The target is nitrogen regulatory protein P-II from Novosphingobium: MGEGMTTTDAMIEIRAVIRPARLDPLRAALRQIPEFPGMSVIKIDGCSALWVEQSEPGGIKRDLLDYTPKAMVTIVAPESAVEVLIATIHRIAHTGRMGDGLIWTCRVENFIRITTPA

The starting binder is an antibody Fv, with heavy (HC) and light (LC) variable domains: VH: EVQLLESGGGLVQPGGSLRLSCAASGFDFSTSEMNWVRQAPGKGLEWVSSIGGLLGRIYYADSLKGRFTISRDNSKNTLYLQMNSLRAEDTAVYYCARGPPNSMGIWGQGTLVTVSS VL: QSVLTQPPSASGTPGQRVTISCTGTSSGSVNEDLVSWYQQLPGTAPKLLIYGATRRASGVPNRFSGSKSGTSASLAISGLRSEDFADYYCGTWDSSLKEFVFGGGTRLEIK

Computed backbone of the complex, before any changes:
Amino acid sequence: MGEGMTTTDAMIEIRAVIRPARLDPLRAALRQIPEFPGMSVIKIDGCSALWVEQSEPGGIKRDLLDYTPKAMVTIVAPESAVEVLIATIHRIAHTGRMGDGLIWTCRVENFIRITTPA
Amino acid sequence: EVQLLESGGGLVQPGGSLRLSCAASGFDFSTSEMNWVRQAPGKGLEWVSSIGGLLGRIYYADSLKGRFTISRDNSKNTLYLQMNSLRAEDTAVYYCARGPPNSMGIWGQGTLVTVSS
Amino acid sequence: QSVLTQPPSASGTPGQRVTISCTGTSSGSVNEDLVSWYQQLPGTAPKLLIYGATRRASGVPNRFSGSKSGTSASLAISGLRSEDFADYYCGTWDSSLKEFVFGGGTRLEIK
Repeated sequence: MGEGMTTTDAMIEIRAVIRPARLDPLRAALRQIPEFPGMSVIKIDGCSALWVEQSEPGGIKRDLLDYTPKAMVTIVAPESAVEVLIATIHRIAHTGRMGDGLIWTCRVENFIRITTPA
Repeated sequence: EVQLLESGGGLVQPGGSLRLSCAASGFDFSTSEMNWVRQAPGKGLEWVSSIGGLLGRIYYADSLKGRFTISRDNSKNTLYLQMNSLRAEDTAVYYCARGPPNSMGIWGQGTLVTVSS
Repeated sequence: QSVLTQPPSASGTPGQRVTISCTGTSSGSVNEDLVSWYQQLPGTAPKLLIYGATRRASGVPNRFSGSKSGTSASLAISGLRSEDFADYYCGTWDSSLKEFVFGGGTRLEIK
């Protein structure tokens, strides 16, 4: 079992869906942050909820036709690091255009490093 | 040119209130973590409080909870510290600092608060 | 509250190397891997020297170095110069108290 409650930081899972082209700049920026514990990346296909009317007179309707490649980044970090990590993701992934992505967090109830002997 | 400029210090009687301001320029204030750190005359540094940029998470030194309130106005690029129920031991130079608490990389020059009858 | 212990003073002569220690002595959750070091010249605001225990802040000469071992962190200053006369503070986040704590400071004298 782990140590006492007071010696374990609250852990937060940060998830972000971003453009794949932003992965390398993001990794470079995150490596400059000592609190950065590493990240996992999952290649995903995103489907925008753009069924809202986008037709214009004489224009081409741009319904959702296909999935768009995206990257999901996952970081599990101490609560004290969450602000700097999220600020970095936002700064690197932001363009101001539709499709920049999402960031959200989840509280981690249990955390174990696999390198720790059982 | 990144700058932080504190203001609002001065002489105040015990039990009084004071609001400090820290004007920020030269960086994206709205996404930056910001801190207040104080230093009593002839003494060491004491961290007071921090506020996050995007999530706005707030932390205080336990000894100051309930008396001091950190806030920010991103439209004015300004950090604030509201100090209530002031005591003589609150006499200090108050610095604002930019960055995560573990790496406060940019500091203002400080503003003096003197709590005395 | 957590206490980070530094020697109250240190001294050296120009050209020498000195080391300033920073040791956690509390029951709190102090992480030596995330210690930062600050220099405060007389009459001025603090300046970040080292963060993440070993990383130099922008513009800091490489004669300043940080290290960590066990429950301690250290700041080493080689090639001492008269302008290194200052107070030096370590600090880190204490996760059990959810606050940042500074050490008591070390006054470095150059003789």

Residues are numbered sequentially along each chain, not by an antibody scheme. Binder residues carry HC or LC, and the others belong to the target. All structures and binding effects here are predicted by computation, and none is measured.

The site comprises a helical stretch from Glu79 to Arg91, a patch from Arg31 to Glu35, and a few neighbors such as Asp9. CDR-H2 wraps around Glu83, hydrogen bonding to it through the backbone of HC Gly53 to HC Arg57, while the light chain covers Pro34. Each design is made from and compared with the reference, the best design so far, which is initially the starting Fv.

Changing HC Gly56 to Leu, in CDR-H2, weakens predicted binding. The glycine gives a backbone hydrogen bond to Glu83, and the leucine design cannot be placed reliably on the target. Glycine allows backbone angles that other residues find costly, so leucine may distort the turn that holds Glu83.

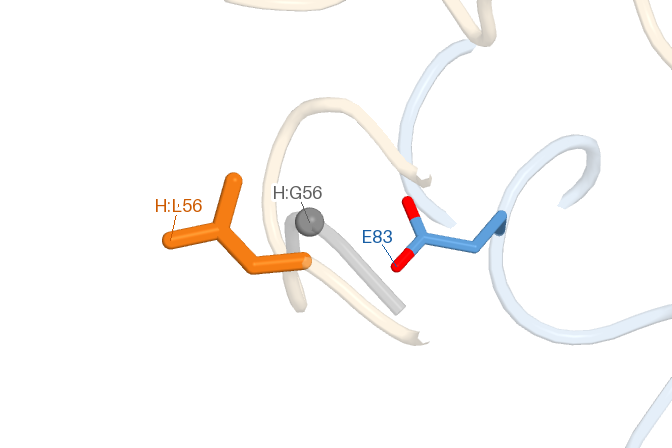
HC Gly56 to Leu beside Glu83, with the old side chain in gray, the new one in orange and target residues in blue. Only one of the repeated predictions is pictured each time, with dashes for its possible hydrogen bonds; only those that persist from model to model count as bonds in the text.

With HC Gly53 to Pro, in the same loop, predicted binding is much weaker. This glycine also bonds to Glu83 through its backbone. The new complex is too uncertain to interpret, but proline has no amide hydrogen to donate and restricts the backbone, and either property could disrupt the bond.

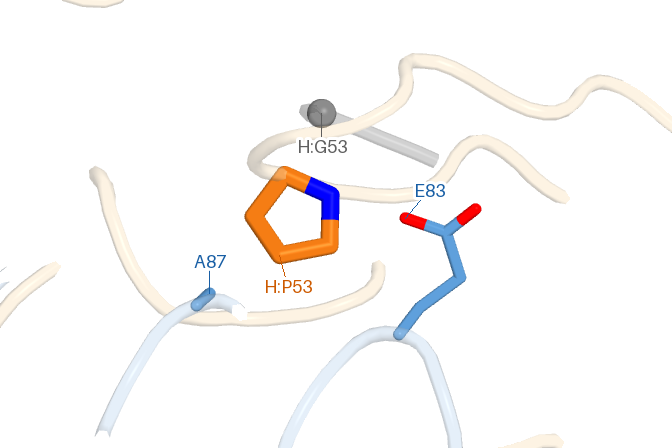
HC Gly53 to Pro, shown with Glu83 and Ala87.

HC Leu54 to Phe leaves predicted binding about the same. Like leucine, the ring rests against Ile86, Ala87 and His90, and the backbone bond to Glu83 survives. HC Arg57 also gains some packing with Glu79. This face of the helix seems to accept either hydrophobic side chain, and the reference keeps leucine.

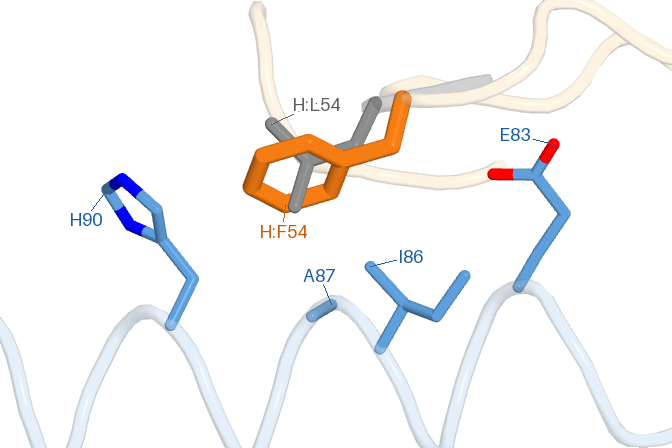
HC Leu54 to Phe, shown with Glu83, Ile86, Ala87 and His90.

In CDR-H3, HC Asn102 to Arg makes predicted binding much weaker. The asparagine only grazes Glu35, and no dependable arrangement emerges for the arginine design. A positive charge might seem suited to the nearby glutamates, but the long side chain may not fit between the proteins.

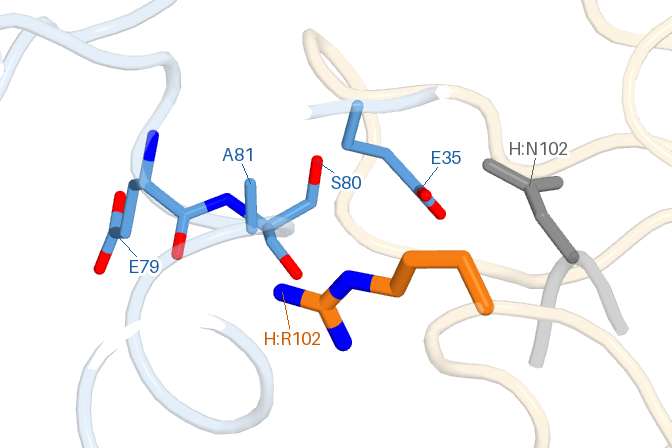
HC Asn102 to Arg, overlaid on the earlier design's pose, with Glu35, Glu79, Ser80 and Ala81.

Predicted binding is much weaker with HC Gly52 to Ser. The glycine makes only marginal contact with Glu83, and the serine design has no trustworthy position on the target. Since this residue leads into the loop around Glu83, even a small side chain might crowd or reshape it.

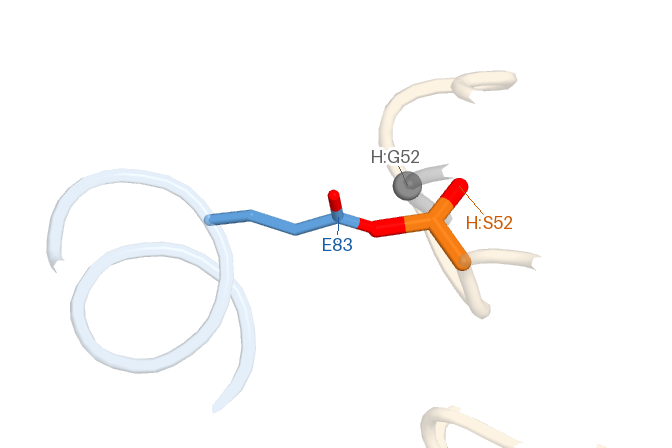
HC Gly52 to Ser, shown with Glu83.

HC Thr31 to Tyr, in CDR-H1, gives stronger predicted binding. Threonine just brushes Ala87, whereas tyrosine lies against Ala87, His90 and Arg91 and hydrogen bonds to His90. A broad ring with a polar tip plausibly suits this partly nonpolar, partly polar surface. Elsewhere, HC Asn102 gains a hydrogen bond to Glu35. This design becomes the reference.

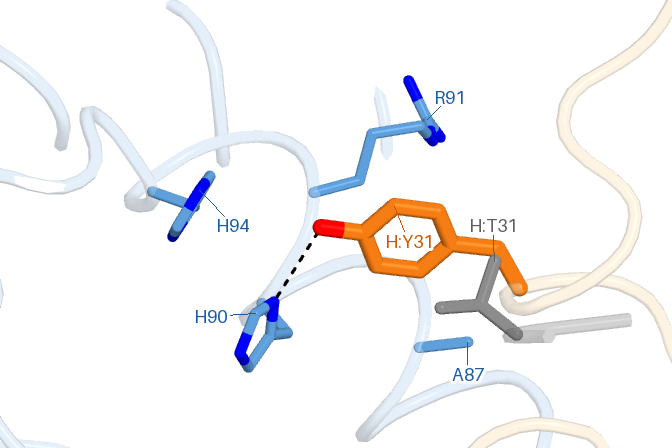
HC Thr31 to Tyr, shown with Ala87, His90, Arg91 and His94.

Next door, HC Ser32 to Ala makes no appreciable difference to predicted binding. Neither residue touches the target consistently, so the hydroxyl appears to contribute little. The serine stays.

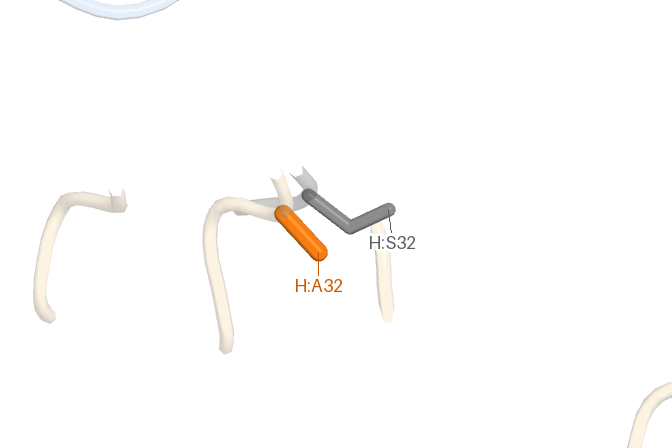
HC Ser32 to Ala, with no target residue near enough to draw.

Changing HC Arg57 to Tyr leaves predicted binding much weaker. This CDR-H2 arginine forms a salt bridge with Glu79, packs against Glu83 and bonds to it through the backbone. The tyrosine design cannot be positioned with confidence. Losing a flexible, positive side chain beside these acidic residues is a likely cause.

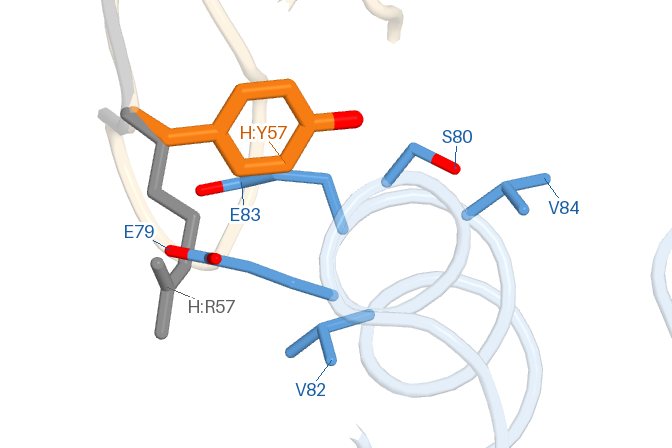
HC Arg57 to Tyr, overlaid on the earlier design's pose, with Glu79, Ser80, Val82, Glu83 and Val84.

Combining HC Tyr31 to Ala with LC Arg55 to Ala produces much weaker predicted binding. The design gives up the ring against Ala87, His90 and Arg91, along with a CDR-L2 arginine that covers Pro34 and hydrogen bonds to the backbone of Arg31 and Gln32. Alanine is too short to replace either. The resulting complex is uncertain, and the loss cannot be divided between the changes.

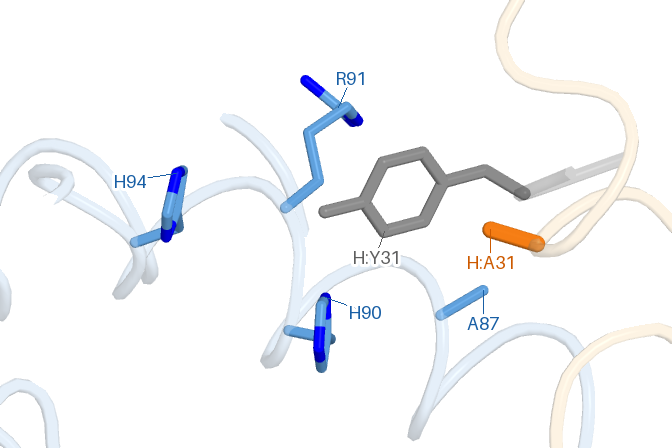
HC Tyr31 to Ala, shown with Ala87, His90, Arg91 and His94.

For HC Tyr59 to Trp together with HC Pro100 to Val, predicted binding is much weaker. In the reference, the CDR-H2 tyrosine skims Glu79 and the CDR-H3 proline sits against Val84. No reliable complex emerges with the pair. Tryptophan adds bulk and valine removes a constraint on the loop, so either or both could be responsible.

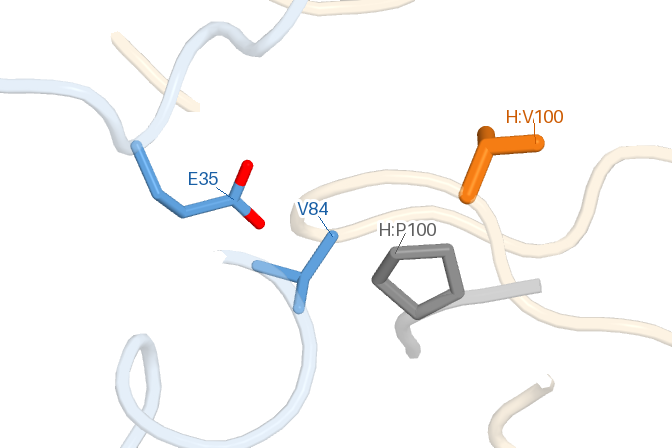
HC Pro100 to Val, overlaid on the earlier design's pose, with Glu35 and Val84.

HC Leu55 to Phe weakens predicted binding. Leucine packs against Glu83 and Ile86. Phenylalanine keeps the Ile86 contact and the backbone bond to Glu83, but trades its packing on Glu83 for Val82 and Thr105. HC Arg57 picks up Val82, while HC Asn102 loses its bond to Glu35. The ring may shift the binder slightly, costing more than the new contacts return.

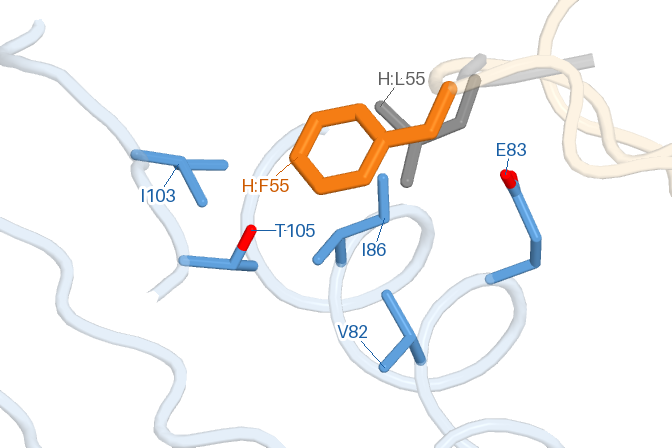
HC Leu55 to Phe, shown with Val82, Glu83, Ile86, Ile103 and Thr105.

Predicted binding is weaker with HC Asn102 to Met. Methionine cannot reproduce the hydrogen bond to Glu35 and only brushes Glu35 and Ser80. The light chain loosens too: LC Leu34 loses Glu35, and LC Arg55 loses both its packing on Pro34 and its bond to the Gln32 backbone. Taken with the arginine result, this suggests that the position suits a short polar side chain.

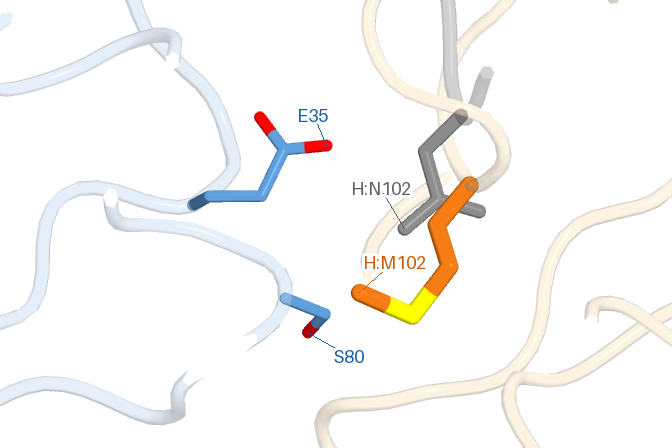
HC Asn102 to Met, shown with Glu35 and Ser80.

HC Tyr59 to Thr leaves predicted binding essentially unchanged. The light touch on Glu79 disappears, as does the salt bridge between LC Lys98 and Glu79. Neither seems essential in this setting, and the reference keeps its tyrosine.

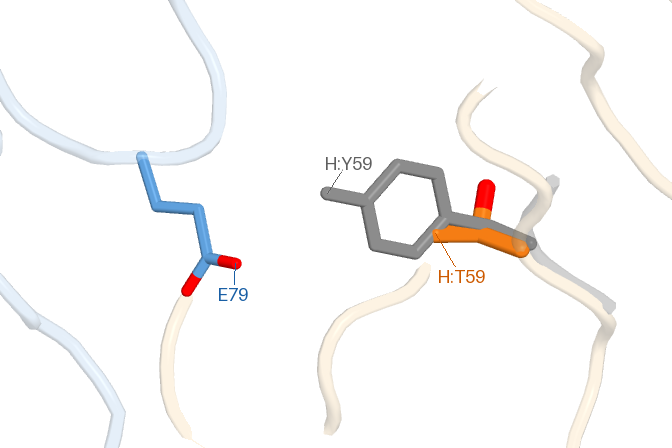
HC Tyr59 to Thr, shown with Glu79.

In CDR-L1, LC Leu34 to Phe strengthens predicted binding. Both side chains pack against the target's Pro34 and Glu35, so the contact partners alone do not explain the gain. Aromatic rings often stack well on proline, and the flat face may fit more closely. This design becomes the reference, carrying HC Tyr31 and LC Phe34.

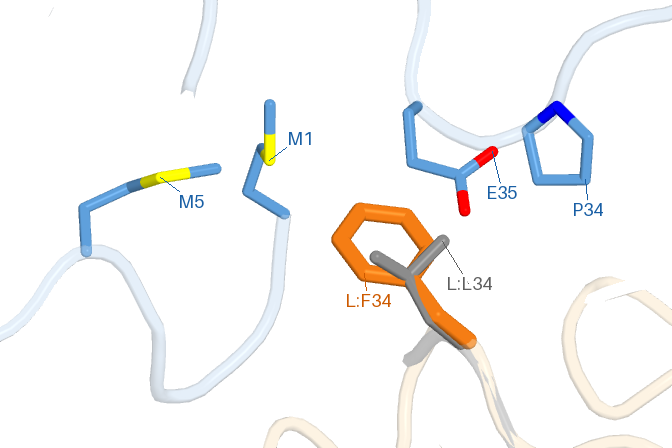
LC Leu34 to Phe, shown with Met1, Met5, Pro34 and Glu35.

Pairing HC Tyr31 to Ala with LC Gly52 to Arg makes predicted binding much weaker. The tyrosine's packing and its bond to His90 are given up, and a large charged residue replaces a CDR-L2 glycine that just grazes Pro34. The design's placement is uncertain. Both designs with HC Ala31 fare poorly, consistent with the ring being useful, but neither isolates that change.

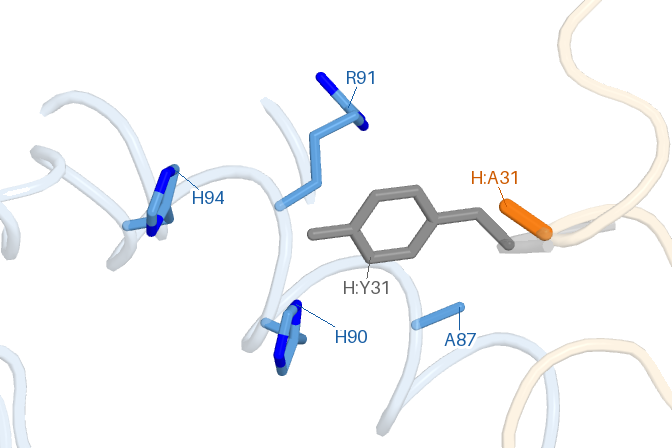
HC Tyr31 to Ala, shown with Ala87, His90, Arg91 and His94.

With HC Gly53 to Gln and LC Ser29 to Leu, predicted binding is much weaker. The glycine bonds to Glu83 through its backbone, while the CDR-L1 serine has no lasting contact with the target. The new complex is too uncertain to read. Glutamine may crowd the loop around Glu83, though the leucine could also contribute.

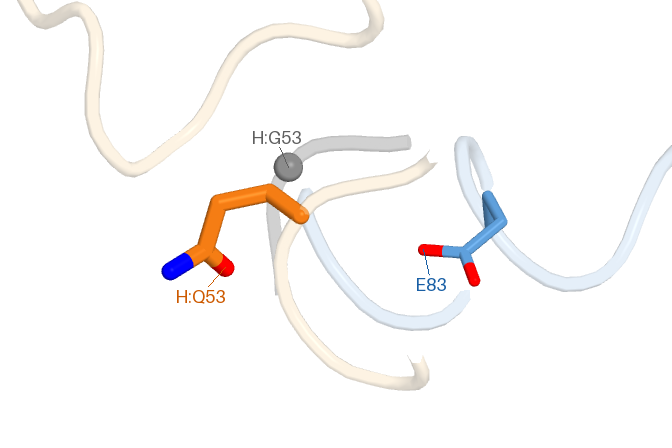
HC Gly53 to Gln, shown with Glu83.

HC Gly53 to Ala combined with LC Leu97 to Arg gives stronger predicted binding. Alanine preserves the backbone bond to Glu83, and neither leucine nor arginine at the CDR-L3 position contacts the target steadily, so the contacts do not explain the gain. Unlike proline, alanine keeps its amide hydrogen, and unlike glutamine it needs little room. It may steady the loop, or the arginine may complement the acidic site from a distance. Neither change can be credited alone, and both enter the reference.

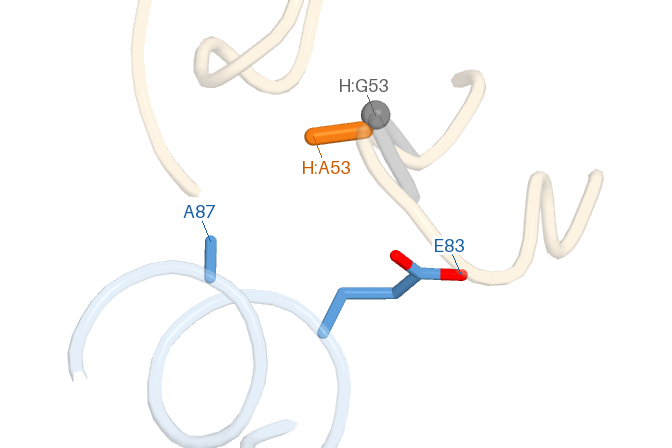
HC Gly53 to Ala, shown with Glu83 and Ala87.

The best design overall carries HC Thr31 to Tyr, HC Gly53 to Ala, LC Leu34 to Phe and LC Leu97 to Arg. Its predicted binding is much stronger than that of the starting Fv, although confidence in the modelled interface is only moderate.

Its sequence is: VH: EVQLLESGGGLVQPGGSLRLSCAASGFDFSYSEMNWVRQAPGKGLEWVSSIGALLGRIYYADSLKGRFTISRDNSKNTLYLQMNSLRAEDTAVYYCARGPPNSMGIWGQGTLVTVSS VL: QSVLTQPPSASGTPGQRVTISCTGTSSGSVNEDFVSWYQQLPGTAPKLLIYGATRRASGVPNRFSGSKSGTSASLAISGLRSEDFADYYCGTWDSSRKEFVFGGGTRLEIK

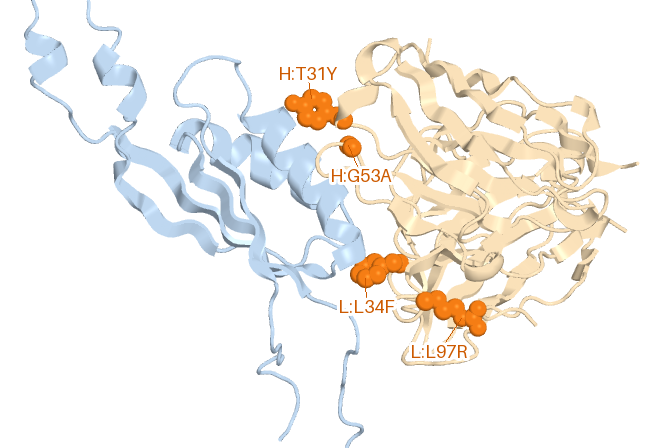
The whole final complex, with the target in pale blue, the binder in pale orange and side chains that differ from the start as orange spheres.

Against this target, the predictions favor a binder that cradles Glu83 with backbone hydrogen bonds from CDR-H2. That means glycine at HC 52 and HC 56, a very small residue with an amide hydrogen at HC 53, and arginine at HC 57 to pair with Glu79. Along the helix, they favor leucine or phenylalanine at HC 54, leucine at HC 55, and tyrosine at HC 31 to cover Ala87, His90 and Arg91. Around Pro34 and Glu35, they favor an aromatic ring at LC 34 and a short hydrogen-bonding side chain at HC 102.

HC Pro100 against Val84 and LC Arg55 against the Arg31 and Gln32 backbone are sensible to keep, though neither is changed on its own. HC 32 and HC 59 tolerate smaller residues. The predictions argue against bulk or proline at the CDR-H2 glycines, aromatic replacements at HC 55 or HC 57, and long side chains at HC 102, even one whose charge seems to complement the target.